# Shaping a minibinder against a Cupriavidus nucleotidyltransferase domain protein

The surface covered by this binder consisted of a helix and its neighbouring loops on a nucleotidyltransferase domain-containing protein from Cupriavidus. It offered aromatic and aliphatic side chains interspersed with charged ones. All structures and effects on binding described here were computed, not measured.

Target sequence: MPKQDYPPLWPPGRHRITLPDFRAVAVERFPRDGRRRELYLRLEAWIKRLQSLGVKATLWLDGSFATEKPGPRDIDCILWNPRVEGEMTQATKELLGPLIDKDHVDSEFGLDFFMEGPWSGDRFQREAYWSGVFGFCHDRITAKGFVEIAL

Starting sequence of the 92-residue binder: MELLSEEEREKLDKELDKMITEDPEENFYGAAGLAIVSIGFAVRAMEKYYEKGLAREEHVERLIAIIRREKGEEAERAVEFLRKILERLRRR

Predicted structure:
Amino acid sequence: MPKQDYPPLWPPGRHRITLPDFRAVAVERFPRDGRRRELYLRLEAWIKRLQSLGVKATLWLDGSFATEKPGPRDIDCILWNPRVEGEMTQATKELLGPLIDKDHVDSEFGLDFFMEGPWSGDRFQREAYWSGVFGFCHDRITAKGFVEIAL
Amino acid sequence: MELLSEEEREKLDKELDKMITEDPEENFYGAAGLAIVSIGFAVRAMEKYYEKGLAREEHVERLIAIIRREKGEEAERAVEFLRKILERLRRR
């Protein structure tokens, strides 16, 4: 499987780190990879817009971006249990809508976006499921690391 | 069931009862995710899927492949358990 054997950036499991730590490992280690820099800046912009609306959530990041693959096409992500601190005004709802709509988020911010919450089903099951998706390479048997960031 | 203590099995069974779906592929990814944390949890999940008619040969084969990459007697015993499930699926 030579083409699917890009070394993971993190050892197997879920790694709770900060956004600056994620940047240091996945972007700054690849200074010639303009695609990684572009994708990171778009991810950062999306996060800042969510935070400007008072959104709290847990974010998982994965995909080829979490490996040494040159020029990844997107960043796989899951936004867990987004909630707005404070009053959810109609204006906030209208601004938030595009930021949690998969088609818009994927095209505008270069993500492969999914959102999970109480409406998705049992939290234990959803976390196990996505751990099984994010925690393995394309061969589906080699374990790799993925990232969790608190928003 | 020798991979988990009775207390561990009882706690896990309560969570598994909440997580099992009608989609065998979704269930498989759940078992794979559990294997990251505990081989015993993953094996018990697949066993419950089998008991409910939701296990599939390809998913058991993949779970075996995942676990056999681990070293030690726990992994060897887990593979042995899963192979019994696989045989039963092939014969009903």
């Amino acid at each position: 499987m030579p083409k699917q054997d890009y070394p993971p950036l993190w050892p197997p499991g879920r790694h709770r780190i900060t956004l600056p730590d994620f940047r240091a490992v996945a972007v700054e280690r690849f200074p010639r990879d303009g695609r990684r820099r572009e994708l990171y800046l778009r991810l950062e912009a999306w996060i800042k817009r969510l935070q400007s609306l008072g959104v709290k959530a847990t974010l998982w990041l994965d995909g080829s971006f979490a490996t040494e693959k040159p020029g990844p096409r997107d960043i796989d992500c899951i936004l867990w249990n987004p909630r707005v601190e404070g009053e959810m005004t109609q204006a906030t709802k209208e601004l938030l809508g595009p930021l949690i709509d998969k088609d818009h988020v994927d095209s505008e911010f270069g993500l492969d976006f999914f959102m999970e919450g109480p409406w998705s089903g049992d939290r234990f099951q959803r976390e196990a499921y996505w751990s099984g998706v994010f925690g393995f390479c394309h061969d589906r048997i080699t374990a790799k690391g993925f990232v969790e960031i608190a928003l | 069931m020798e991979l988990l203590s009775e207390e561990e099995r009882e706690k896990l069974d309560k969570e598994l009862d909440k997580m099992i779906t009608e989609d065998p592929e979704e269930n498989f990814y759940g078992a794979a995710g559990l294997a990251i944390v505990s081989i015993g949890f993953a094996v018990r999940a697949m066993e419950k899927y089998y008991e409910k008619g939701l296990a599939r040969e390809e998913h058991v084969e993949r779970l075996i492949a995942i676990i056999r990459r681990e070293k030690g007697e726990e992994a060897e015993r887990a593979v042995e358990f899963l192979r019994k499930i696989l045989e039963r699926l092939r014969r009903r």

Each mutant was made from the best design so far, the incumbent, and compared with it. Mutations always refer to the binder.

## The target's loop and the start of its helix

R69K shortened a basic residue in binder helix 4, where arginine lay against target Ile141 and hydrogen-bonded to Thr142. Predicted binding was far weaker, and the mutant could not be placed reliably on the target. Since lysine kept the charge, arginine's reach or its flat guanidinium group probably mattered.

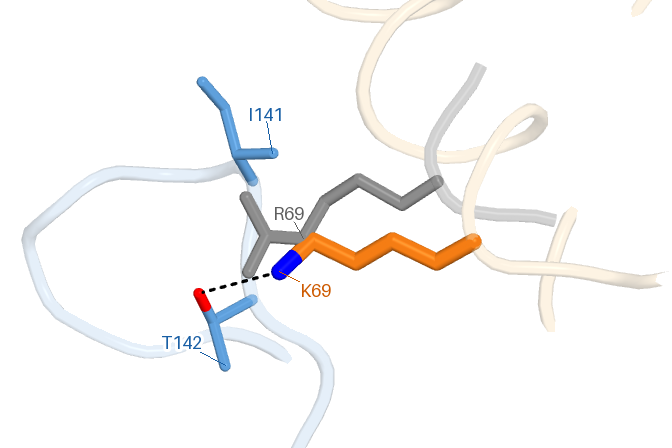
R69K beside target Ile141 and Thr142, with the old side chain gray, the new one orange and target residues blue. Throughout, dashed lines are the polar contacts of just the one model drawn; the description keeps to bonds found in a majority of the models.

M19Y put an aromatic ring in helix 1, where methionine touched target Phe124 and Gln125. The predicted effect was strongly negative, with no dependable binding arrangement. The rigid ring may have been hard to accommodate so near the target helix.

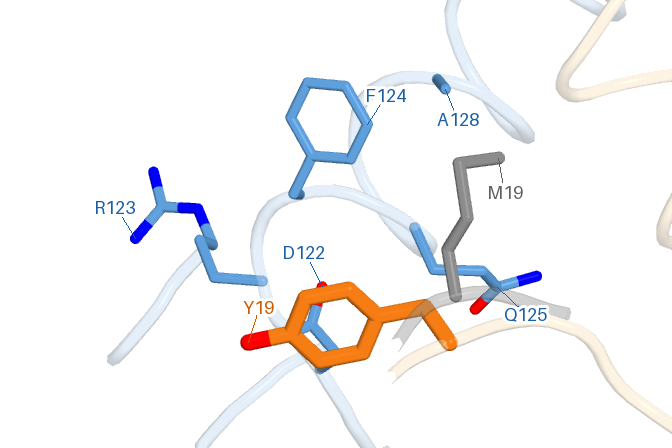
M19Y laid onto the incumbent's pose, near target Asp122, Phe124 and Gln125.

In helix 4, I66L exchanged the isoleucine resting on target Phe136 and Ile141 for its isomer. Predicted binding became much weaker and the pose uncertain. Both residues are hydrophobic and equal in size, which suggested that shape counted here.

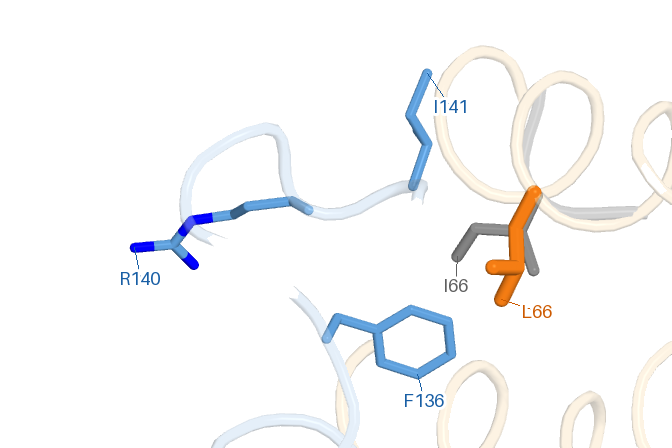
I66L overlaid on the incumbent's pose, with target Phe136, Arg140 and Ile141.

M19V replaced the methionine against target Phe124 and Gln125 with a short, branched residue. It had a large negative predicted effect, and no convincing complex emerged. Branching next to the backbone may have suited this end of helix 1 poorly.

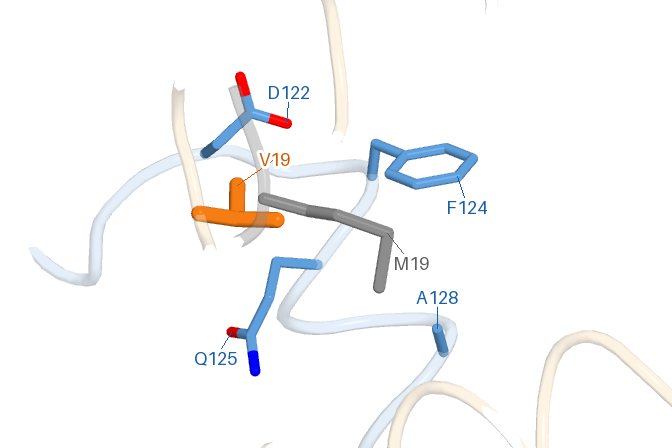
M19V beside target Asp122, Phe124, Gln125 and Ala128.

## Around the target's aromatic side chains

Y29F removed the hydroxyl from a helix 2 tyrosine that contacted target Tyr129, Val133 and Arg140, hydrogen-bonding to that arginine. Predicted binding was far weaker, and the binder's position was unresolved. The hydroxyl plausibly helped to orient the starting design.

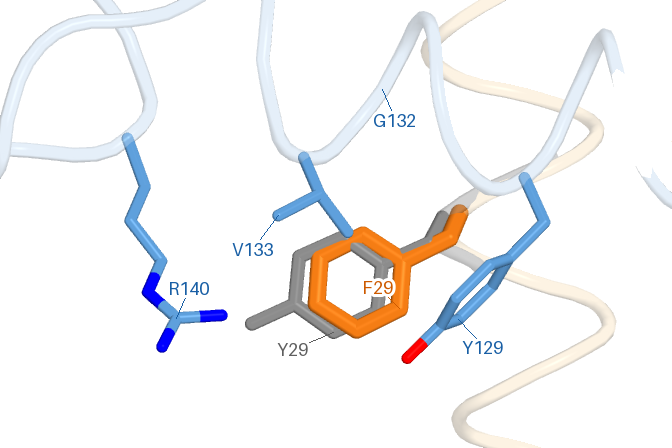
Y29F laid onto the incumbent's pose, among target Tyr129, Val133 and Arg140.

I66K brought a charge to the position where isoleucine met target Phe136 and Ile141. The predicted effect was sharply negative, leaving no trustworthy pose. Lysine likely matched this nonpolar patch in neither shape nor polarity, and target Arg140 nearby could have repelled it.

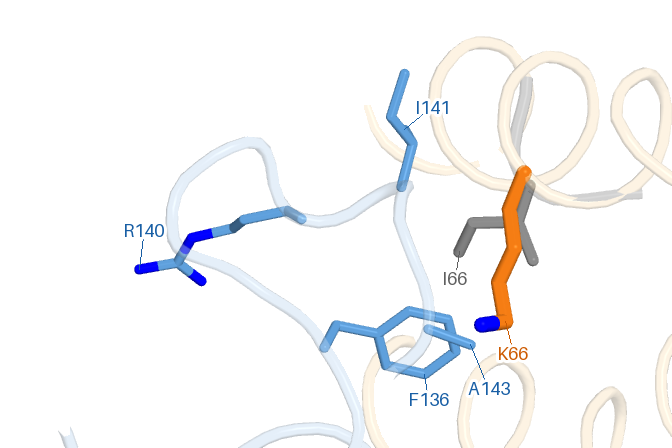
I66K overlaid on the incumbent's pose, near target Phe136, Arg140 and Ile141.

M19L kept a similarly sized hydrophobic residue where methionine touched target Phe124 and Gln125. The result was much weaker predicted binding, without a reliable placement. Perhaps the forked leucine could not bend around the target as methionine did.

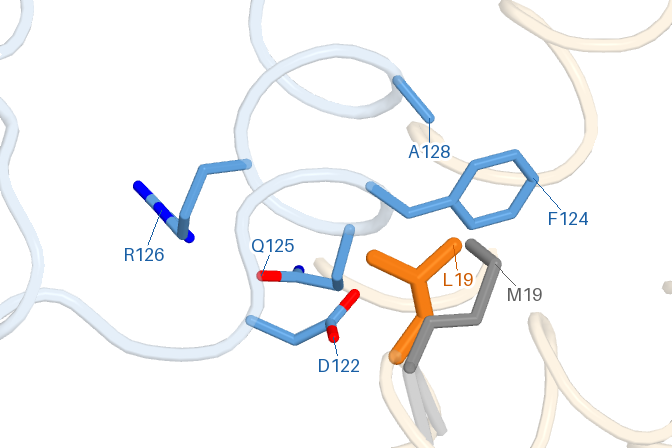
M19L laid onto the incumbent's pose, facing target Phe124, Gln125 and Ala128.

Y29W and I36T came together in helix 2. Tyrosine had touched target Tyr129, Val133 and Arg140, while isoleucine lay on target Ser131 and Phe136. The predicted effect was strongly negative, and the complex was poorly defined. The larger ring, the more polar threonine or both could have been responsible.

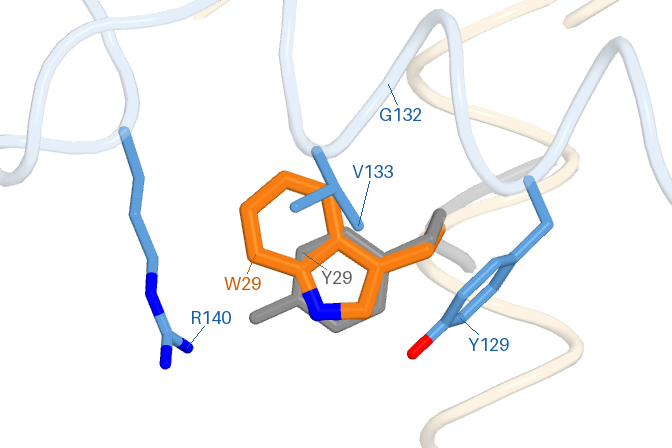
Y29W with target Tyr129, Gly132, Val133 and Arg140.

Another pair, M19F and Y29D, altered the methionine on target Phe124 and Gln125 and the tyrosine on target Tyr129, Val133 and Arg140. Predicted binding weakened greatly, with no credible pose. Added bulk at position 19 and the missing ring at 29 were both possible causes.

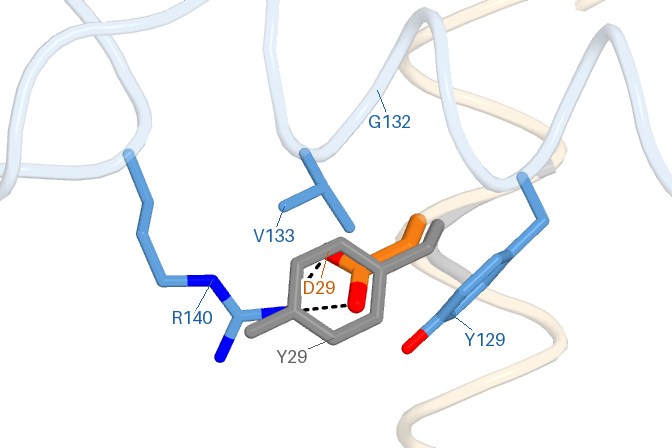
Y29D near target Tyr129, Val133 and Arg140.

## Along the target helix

M19G removed the side chain that touched target Phe124 and Gln125, while I20V trimmed the adjacent binder loop residue, which had no steady target contact. Predicted binding was stronger, and this double mutant became the incumbent. Gly19 only grazed target Asp122 and Gln125, and Val20 brushed Gln125. Elsewhere, binder Lys18 settled against target Asp122, and binder Arg69 lost its hydrogen bond to target Thr142.

Glycine may have given the end of helix 1 room to rearrange, which the larger replacements had not. Neither mutation was tested alone, so the credit belonged to the pair.

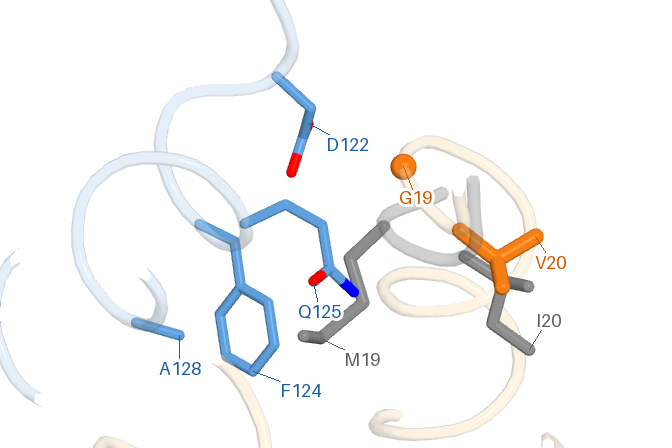
M19G and I20V beside target Asp122, Phe124, Gln125 and Ala128.

Y29E placed an acid where tyrosine now contacted target Tyr129, Gly132, Val133 and Arg140, still hydrogen-bonding to the arginine. Predicted binding was far weaker, and no clear docking arrangement remained. Glutamate could in principle pair with arginine, but it probably could not replace the ring's fit against the target helix.

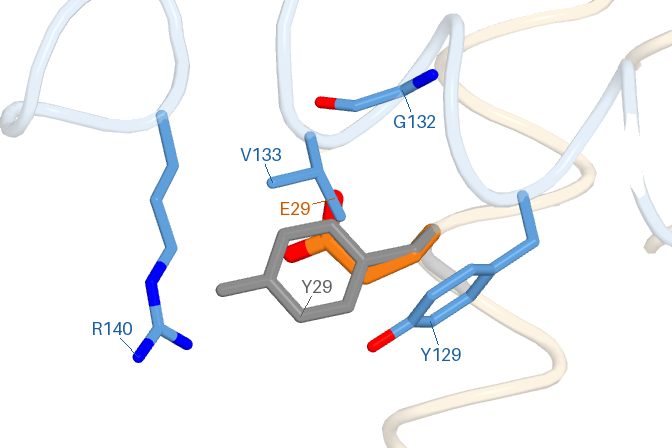
Y29E overlaid on the incumbent's pose, with target Tyr129, Gly132, Val133 and Arg140.

E26D shortened a helix 2 glutamate that formed a salt bridge with target Arg126 and leaned on Tyr129. The predicted effect was negative. Aspartate made no salt bridge and scarcely reached Tyr129, and binder Arg62 lost contact with target Arg140. The acid apparently needed glutamate's extra methylene to span the gap.

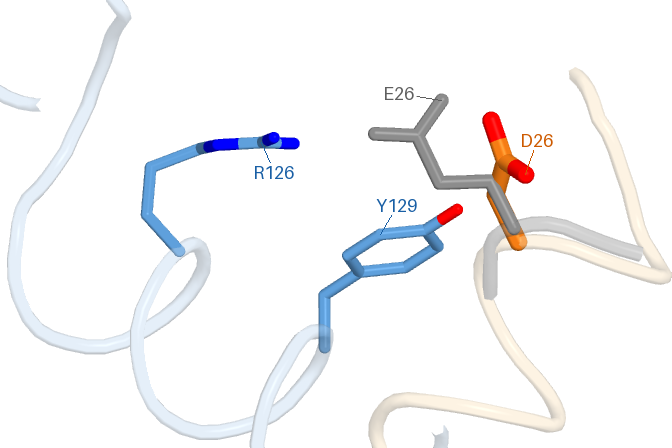
E26D facing target Arg126 and Tyr129.

L34R introduced a long, charged residue in helix 2, where leucine sat on target Phe124 and Ala128. Much weaker predicted binding followed. In the new pose, Arg34 lay against target Phe136 and hydrogen-bonded to the backbone of Arg140 and Ile141, while binder Arg62 stopped packing against target Arg140. The binder seemed to have shifted, and its new hydrogen bonds evidently did not repay the lost hydrophobic contact.

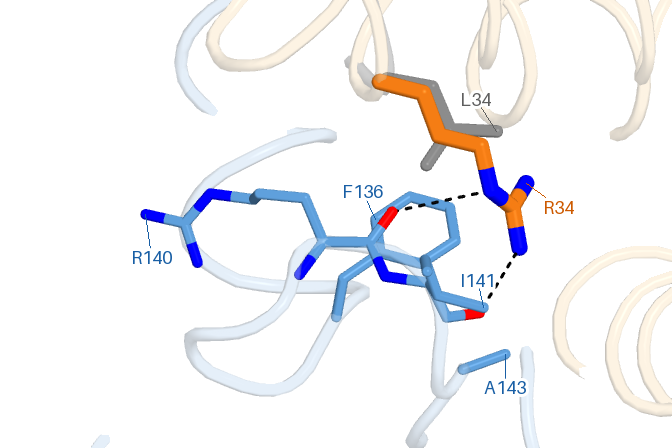
L34R with the old binder laid onto the new pose, near target Phe136, Arg140 and Ile141.

## Binder helices 2 and 3

I36L moved the branch point of the side chain touching target Ser131 and Phe136. The predicted effect was positive, and the mutation was carried forward. Leu36 kept both contacts and added target Gly135. Binder Arg69 gained packing against target Thr142, and binder Arg62 moved away from the like-charged target Arg140. Leucine probably fitted better over the space left by glycine's lack of a side chain, and reduced repulsion may have helped.

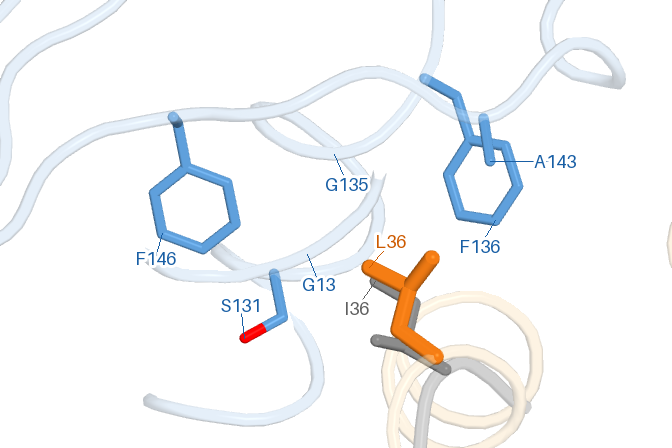
I36L beside target Ser131, Gly135 and Phe136.

K48R exchanged one basic residue for another in helix 3, where lysine had no lasting contact with the target. Predicted binding grew stronger, making this mutant the incumbent. Arg48 made no consistent target contact either, so the contacts did not explain the gain.

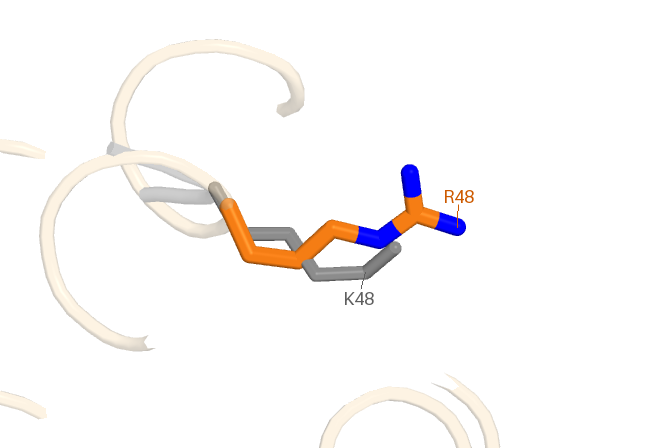
K48R, with no target residue close enough to be drawn.

## The interface as a whole

The best design carried M19G, I20V, I36L and K48R. Its predicted binding was far stronger than that of the start, and its interface was modelled with confidence.

Final sequence: MELLSEEEREKLDKELDKGVTEDPEENFYGAAGLALVSIGFAVRAMERYYEKGLAREEHVERLIAIIRREKGEEAERAVEFLRKILERLRRR

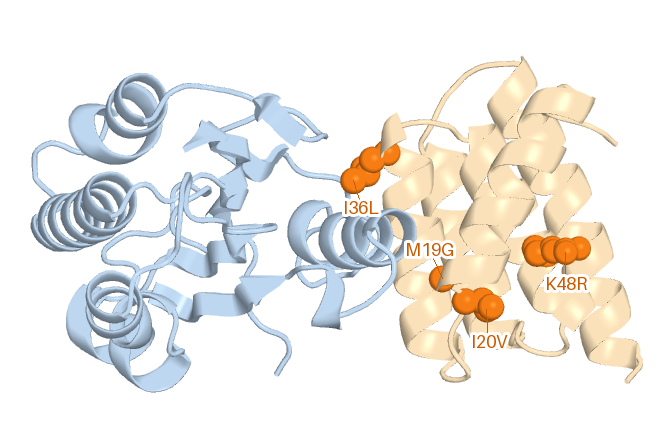
The final complex, with the target pale blue, the binder pale orange and side chains that differ from the start as orange spheres.

The predictions favored closely fitted hydrophobic residues on the binder: Leu34 against target Phe124 and Ala128, Leu36 across target Ser131, Gly135 and Phe136, and Ile66 on target Phe136 and Ile141. The preferred shape depended on the site, since changing isoleucine to leucine helped at position 36 and hurt at 66.

Around these, they favored a full-length Glu26 reaching target Arg126, Arg69 beside target Ile141 and Thr142, and Tyr29 on target Tyr129 and Val133. No mutant lacking Tyr29 did as well, although its hydrogen bond to target Arg140 was absent from the final model. Gly19 paired with Val20 was preferred at the end of helix 1, as was Arg48 away from the interface.

They disfavored charges on the hydrophobic patches, shorter versions of the charged residues at 26 and 69, and branched or aromatic side chains at position 19.